Interviewer: How does a helical binder grip a site that mixes greasy side chains, charged ones and exposed backbone? That is the problem posed by this PepSY domain-containing protein from Lacticaseibacillus.

The target sequence is: MSSESSEVTQIEMIRIIKQFRQQGFQGKYGAMQRVAGSDHEYFVALTDAQTAMTGLFRIDLTSNQIEFQYMLDEDHVFAAD

The starting design, a 74-residue minibinder, is: SITLRDVVDVVQAFMAQLKVMIRRGVDSARIRRKIIRMIRFLRNFAKGASEDERRVIRSYIKILRRLLRILRRQ

Co-folded model of the target and the binder:
Amino acid sequence: MSSESSEVTQIEMIRIIKQFRQQGFQGKYGAMQRVAGSDHEYFVALTDAQTAMTGLFRIDLTSNQIEFQYMLDEDHVFAAD
Amino acid sequence: SITLRDVVDVVQAFMAQLKVMIRRGVDSARIRRKIIRMIRFLRNFAKGASEDERRVIRSYIKILRRLLRILRRQ
Repeated sequence: MSSESSEVTQIEMIRIIKQFRQQGFQGKYGAMQRVAGSDHEYFVALTDAQTAMTGLFRIDLTSNQIEFQYMLDEDHVFAAD
Repeated sequence: SITLRDVVDVVQAFMAQLKVMIRRGVDSARIRRKIIRMIRFLRNFAKGASEDERRVIRSYIKILRRLLRILRRQ
């Protein structure tokens, strides 16, 4: 239970992807991770198809707000160092 | 409603997540359970899909089943 609580489900992935698409984001989706301590906020890696650059975004599924956080530089993974 | 395009994007995101889990050394039984859930999701979507869409979905399921086989050897 606790070790799987941070993993994003298929239903959550669909909701996230549809919301990004509805707001005009286009690209290849990377890993998604639930924000620690939240049941409605997620980090999402999205790679722009034209530039091949990957940005980290935060989405709140209750408000449908999507915020750019920063660019991911090397391997597009949510990893500690 | 869920489209095939949505499903393709979900599978891509899912494969990226699997790469992260494997790299971090997540227990293979936990990874296998996630793959089984994805296969069930794909089969569920396929019930209402066109024949062309079903072919795409079956190709994804085939890839996922191969990955399950690899992970069970560990």

Designer: Every structure and binding outcome here is computed, not measured. Each mutant is compared with the reference, the best design so far.

Interviewer: In the binder, V20 on the first helix rests against target V77, and R33 on the second pairs with target E4. Would V20→F/R33→Y hurt the grip?

Designer: Yes, it is predicted to weaken binding. F20 only grazes target F78, and Y33 finds no steady partner. Either the lost packing or the lost salt bridge could be responsible.

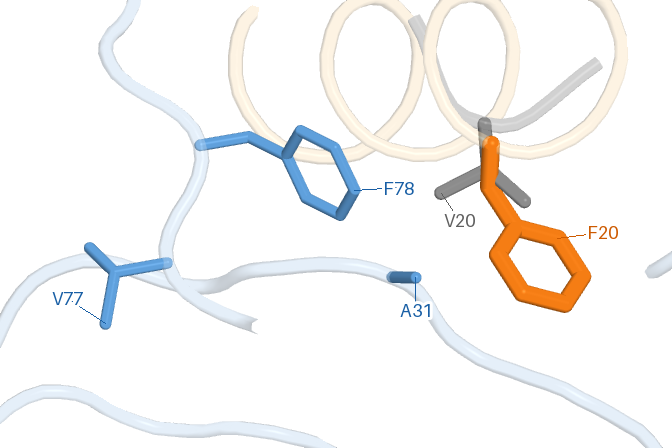
V20→F near target A31, V77 and F78, with the old side chain gray, the new one orange and target residues blue. Throughout, dashed lines are the polar contacts of just the one model drawn; some don't hold up in repeat predictions, and the text doesn't count them.

Interviewer: Binder A16 lies against target G30. What does A16→L/V20→A do to binding strength?

Designer: Predicted strength falls sharply, and no reliable pose emerges. Leucine may crowd the glycine, or alanine may be too short to reach target V77.

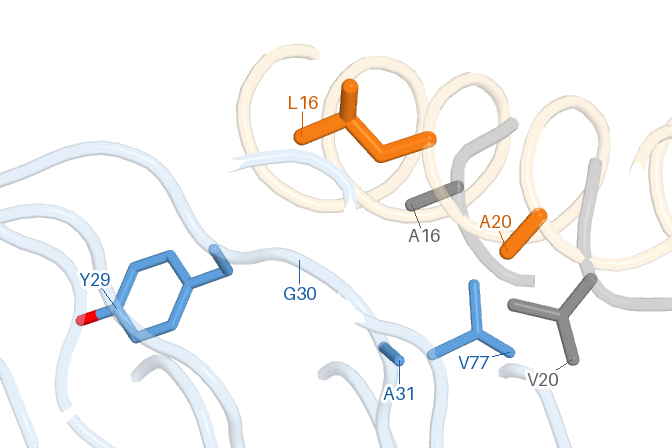
A16→L/V20→A near target Y29, G30, A31 and V77.

Interviewer: R30, on the binder's second helix, touches target E4 and pairs with E7. Does R30→L reduce affinity?

Designer: Yes, predicted affinity drops. L30 makes no lasting contact, and binder R23 loses its salt bridge to target D75. This acidic patch probably favors a positive charge.

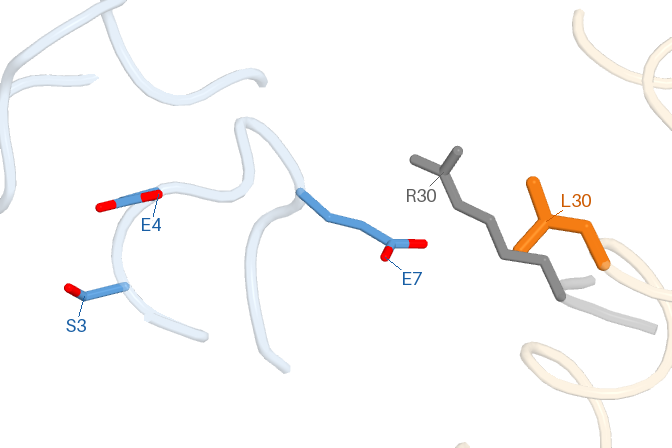
R30→L near target S3, E4 and E7.

Interviewer: D9, on the first helix, lies against target I17 and Y29 and pairs with target R21. Does D9→Y enhance binding?

Designer: No, predicted binding is much weaker, with no trustworthy pose. Tyrosine gives up the negative charge and adds bulk, and either could matter.

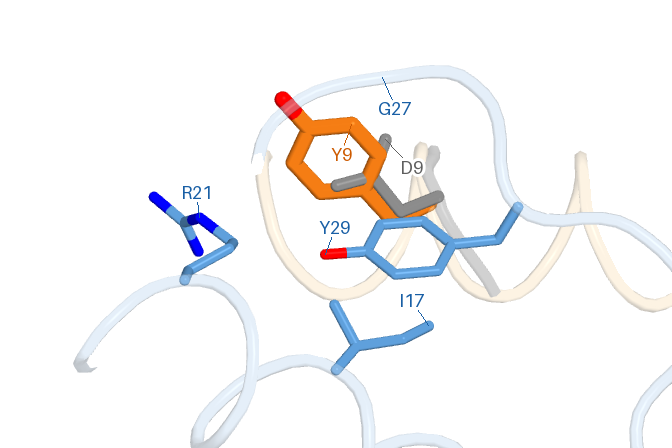
D9→Y near target I17, R21, G27 and Y29.

Interviewer: Binder V10 nestles against target M13 and I14, and A16 against G30. Would V10→D/A16→K loosen the hold?

Designer: Yes, the expected loss is large, and the placement becomes uncertain. Burying aspartate against hydrophobic side chains is usually costly, though lysine may also fit poorly.

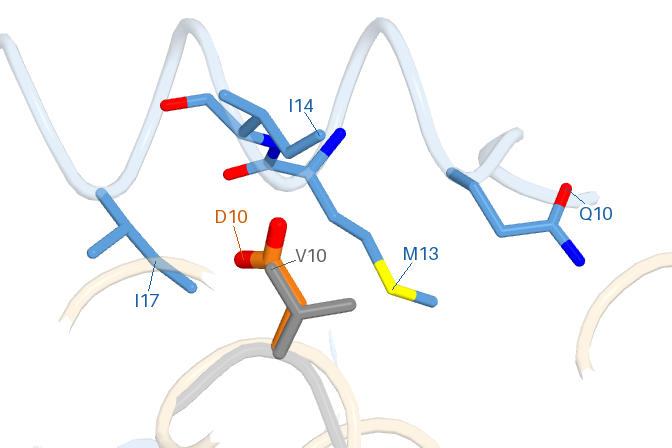
V10→D, laid onto the earlier design's pose, near target Q10, M13, I14 and I17.

Interviewer: Binder A13 touches target Y29, and R33 pairs with target E4. What is the impact of A13→N/R33→K?

Designer: Computed binding drops steeply, without a dependable pose. Lysine keeps the charge, so I suspect the larger, polar asparagine, but neither substitution is isolated.

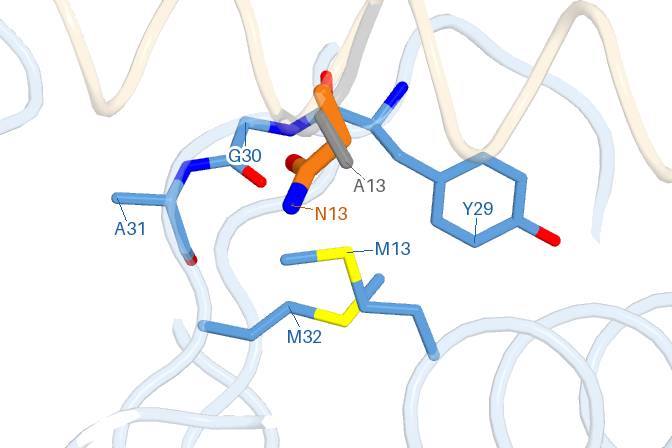
A13→N, laid onto the earlier design's pose, near target M13, Y29, G30, A31 and M32.

Interviewer: Binder S1 hydrogen-bonds through its backbone to target K18. Does S1→Y/A13→I, again replacing the alanine beside target Y29, lower affinity?

Designer: Yes, greatly, by prediction. Y1 keeps the bond and I13 touches target I17 and Y29, but binder A16 leaves target G30 and R23 loses D75. Extra bulk at position 13 may prop the helix away.

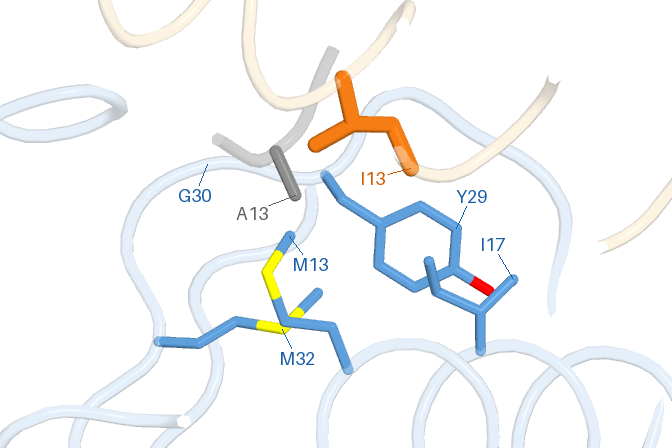
A13→I near target M13, I17, Y29, G30 and M32.

Interviewer: On the first helix, Q17 only brushes target M13, A31 and M32, and M21 brushes E7. Does Q17→S/M21→Y strengthen binding?

Designer: Yes, it is predicted to, and this mutant becomes the reference. S17 hydrogen-bonds to the backbone of target M32. Y21 lies against E7 and bonds to the backbones of V8 and M32. Binder A13, A16 and R24 gain target M32, A31 and Q33 respectively, though R23 loses D75. The hydroxyls plausibly satisfy exposed backbone, but this mutant cannot divide the credit.

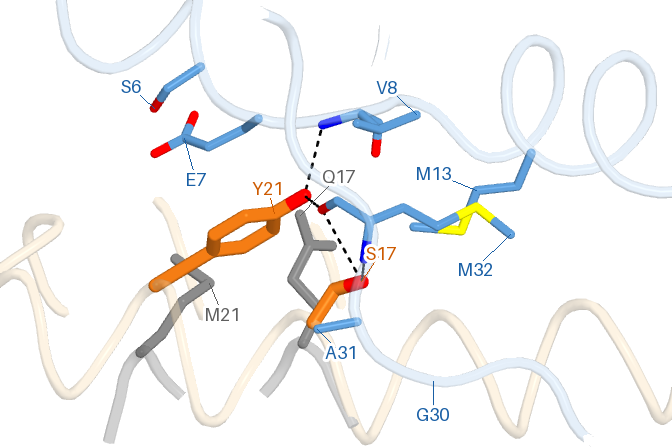
Q17→S/M21→Y near target S6, E7, V8, M13, A31 and M32.

Interviewer: Binder V10 sits on target M13 and I14, and R30 pairs with E7. Would V10→S/R30→K hurt the grip?

Designer: Yes, modelled binding weakens. S10 hydrogen-bonds to target Q10 in place of the hydrophobic packing, and K30 has no stable partner. Binder Y21 loses target E7 and M32. New salt bridges elsewhere apparently do not compensate.

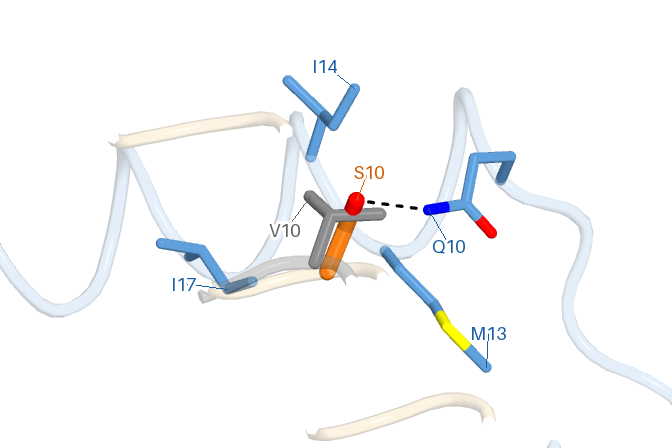
V10→S near target Q10, M13, I14 and I17.

Interviewer: Binder D9 pairs with target R21, while Y21 bonds to the target backbone. How does D9→W/Y21→W affect binding?

Designer: It is predicted to be far weaker, and no convincing pose appears. Both the carboxylate and the hydroxyl give way to large rings, so either substitution could be to blame.

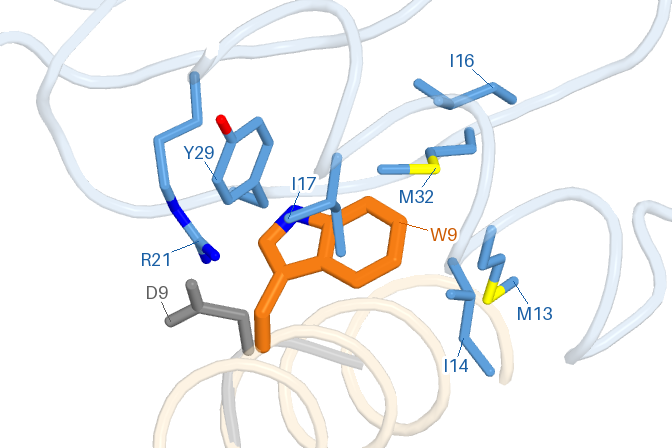
D9→W, laid onto the earlier design's pose, near target M13, I17, R21 and Y29.

Interviewer: F41, on the second helix, covers target Q10 and I14. Does F41→W reduce affinity?

Designer: No, predicted affinity holds about steady, and the reference stays. W41 keeps Q10 but not I14. Binder Y21 loses target E7 and M32, while binder D6 gains I14 and R37 pairs with E7. These shifts may cancel out.

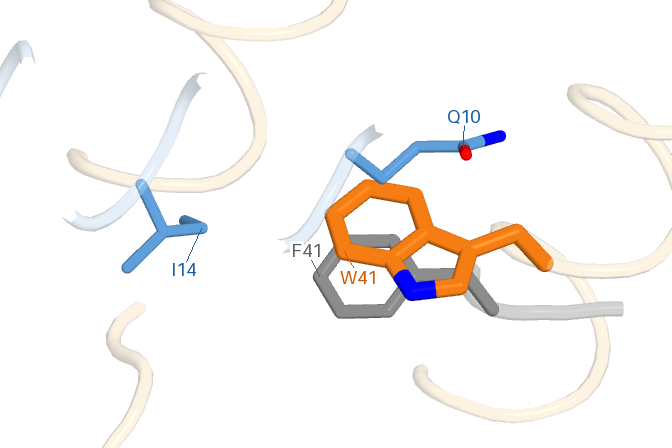
F41→W near target Q10 and I14.

Interviewer: Binder S1 bonds to target K18, and S17 to the backbone of M32. Does S1→M/S17→Q improve binding?

Designer: No, computed binding falls a long way. Both bonds survive and Q17 touches target A31, yet binder A13, A16 and Y21 lose their packing on M32, A31 and E7. Glutamine may be too long for close seating, although M1 could contribute.

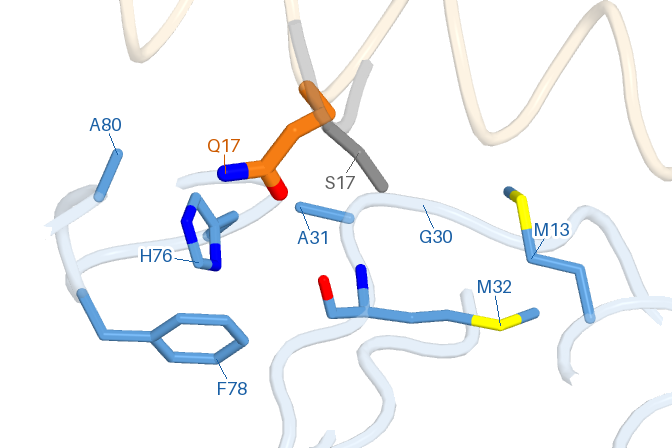
S17→Q near target M13, G30, A31 and M32.

Interviewer: Binder R5 lies against target R21, a like charge, and R30 pairs with E7. Would R5→F/R30→K weaken the hold?

Designer: Yes, severely, in the prediction. F5 scarcely reaches R21, K30 merely skims target M1, and binder Y21 loses E7 and M32. Any relief from repulsion seems outweighed, and lysine again fails to keep arginine's salt bridge.

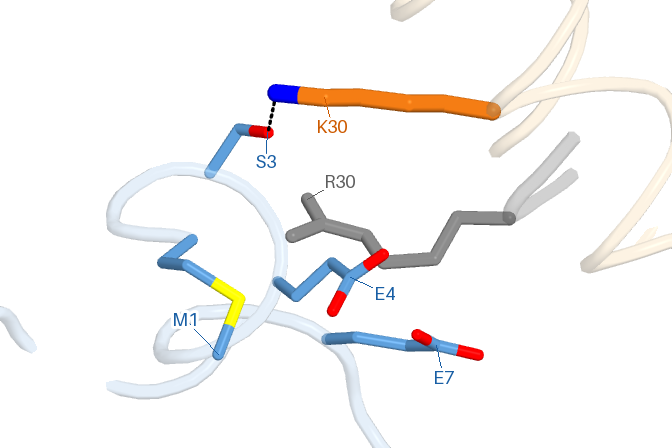
R30→K near target M1, S3, E4 and E7.

Interviewer: What about V10→L, replacing the binder valine that meets target M13 and I14?

Designer: Predicted binding strength increases, and this mutant becomes the reference. L10 keeps both contacts and adds target Q10, while binder V20 gains Q33. The longer hydrophobic side chain probably fills this patch better.

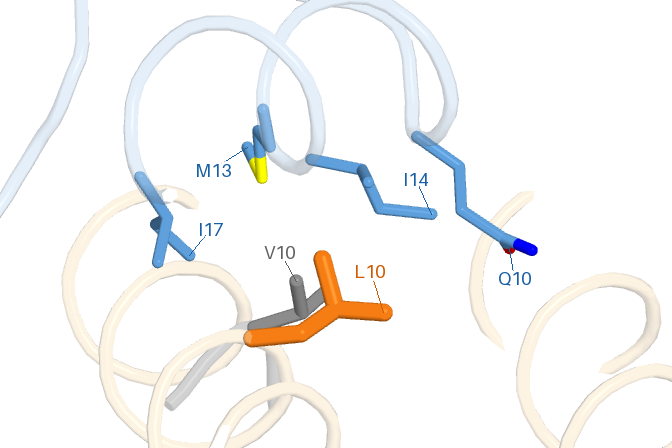
V10→L near target Q10, M13, I14 and I17.

Interviewer: Binder Y21 touches target E7 and bonds to V8 and M32, while R24 bonds to target Q33. Does Y21→L/R24→Q reduce affinity?

Designer: Yes, modelled affinity declines. L21 still touches E7, but its side chain cannot hydrogen-bond, and Q24 hardly reaches Q33. Binder V20 and V26 also lose their packing. The missing hydrogen bonds are a likely cause.

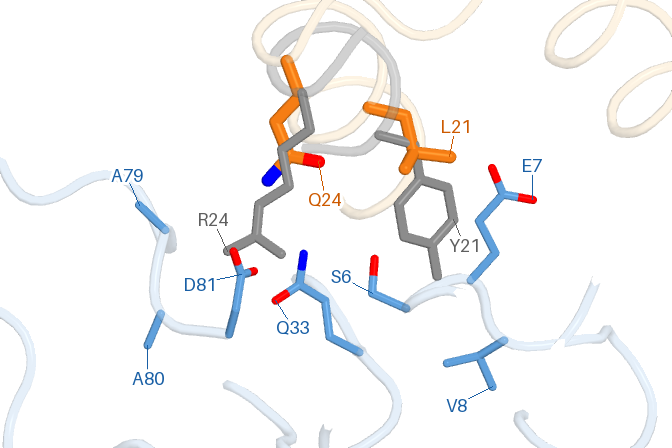
Y21→L/R24→Q near target E7, V8 and Q33.

Interviewer: Binder A16 now rests on target G30 and A31. Does A16→L by itself enhance binding?

Designer: No, it is expected to reduce it. L16 keeps only G30, and binder V20 loses target Q33. The helix probably runs too close to this strand to accommodate leucine.

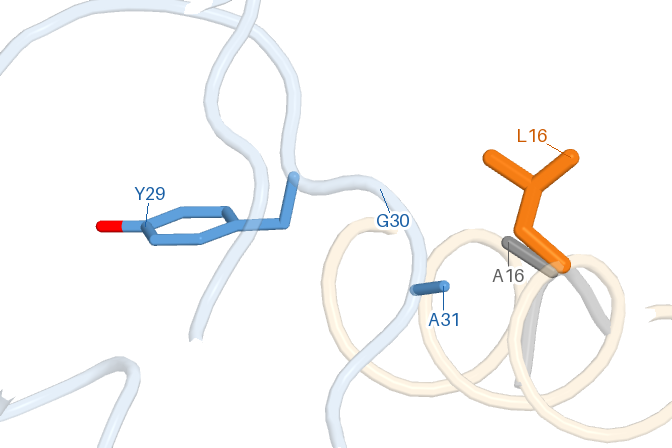
A16→L near target Y29, G30 and A31.

Interviewer: Binder S17 and Y21 both bond to the target backbone. Would S17→M/Y21→M hurt the grip?

Designer: Yes, the predicted loss is large. M17 just grazes target A31, M21 holds nothing steadily, and binder A13 and V20 lose packing. Methionine has no hydroxyl, which probably leaves that backbone unsatisfied.

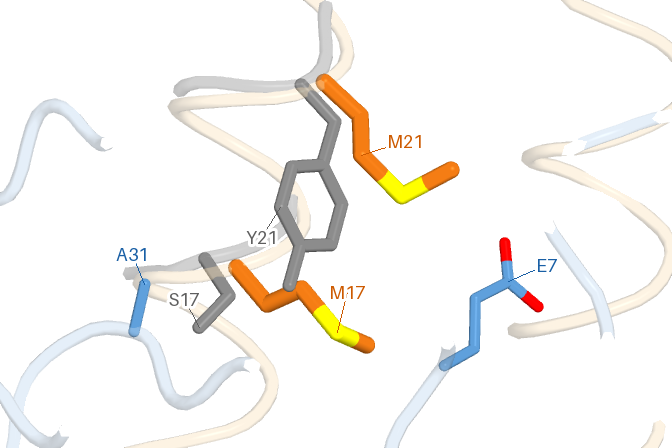
S17→M/Y21→M near target E7 and A31, with the old binder laid onto the new pose.

Interviewer: And the impact of Y21→T alone, replacing the tyrosine that reaches target E7, V8 and M32?

Designer: Computed binding strength plunges. T21 makes no persistent contact, and binder V20 and V26 lose their packing. Threonine has a hydroxyl but apparently lacks the reach, which suggests that tyrosine matters in its own right.

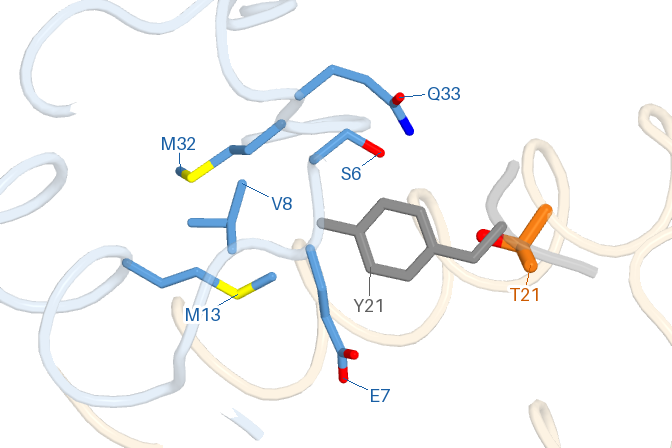
Y21→T near target E7, V8, M32 and Q33.

Interviewer: Which design comes out best?

Designer: The one carrying V10→L/Q17→S/M21→Y. It is predicted to bind far better than the start, with a confidently modelled interface.

Its sequence is: SITLRDVVDLVQAFMASLKVYIRRGVDSARIRRKIIRMIRFLRNFAKGASEDERRVIRSYIKILRRLLRILRRQ

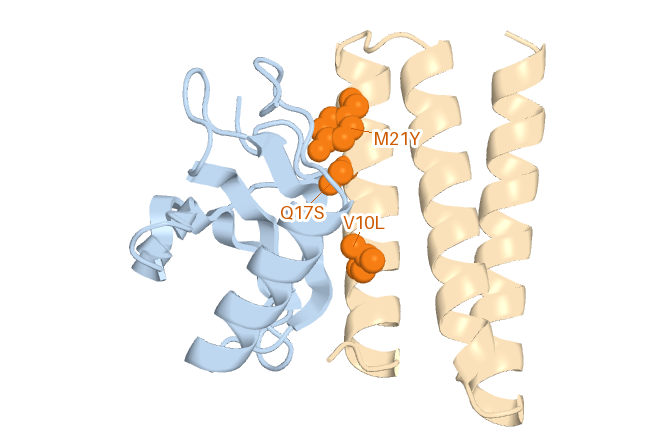
The final complex, with the target pale blue, the binder pale orange and the side chains that differ from the start as orange spheres.

Interviewer: So what does this target want from a binder?

Designer: The predictions favor a first helix seated close to the target's strand. That means a small residue at binder position 16 and probably at 13, serine at 17 bonding to the backbone of M32, and tyrosine at 21 reaching the backbones of V8 and M32. Leucine at 10 suits the hydrophobic patch of target M13 and I14, and the neighboring position 41 accepts phenylalanine or tryptophan.

They also favor complementary charges, with binder D9 facing target R21 and binder R30 facing target E7. They disfavor bulk at 9 and 16, leucine at 30 and a short side chain at 21. Polar residues at 10, larger ones at 13 or 17, and lysine at 30 also look best avoided, though that evidence comes only from paired substitutions.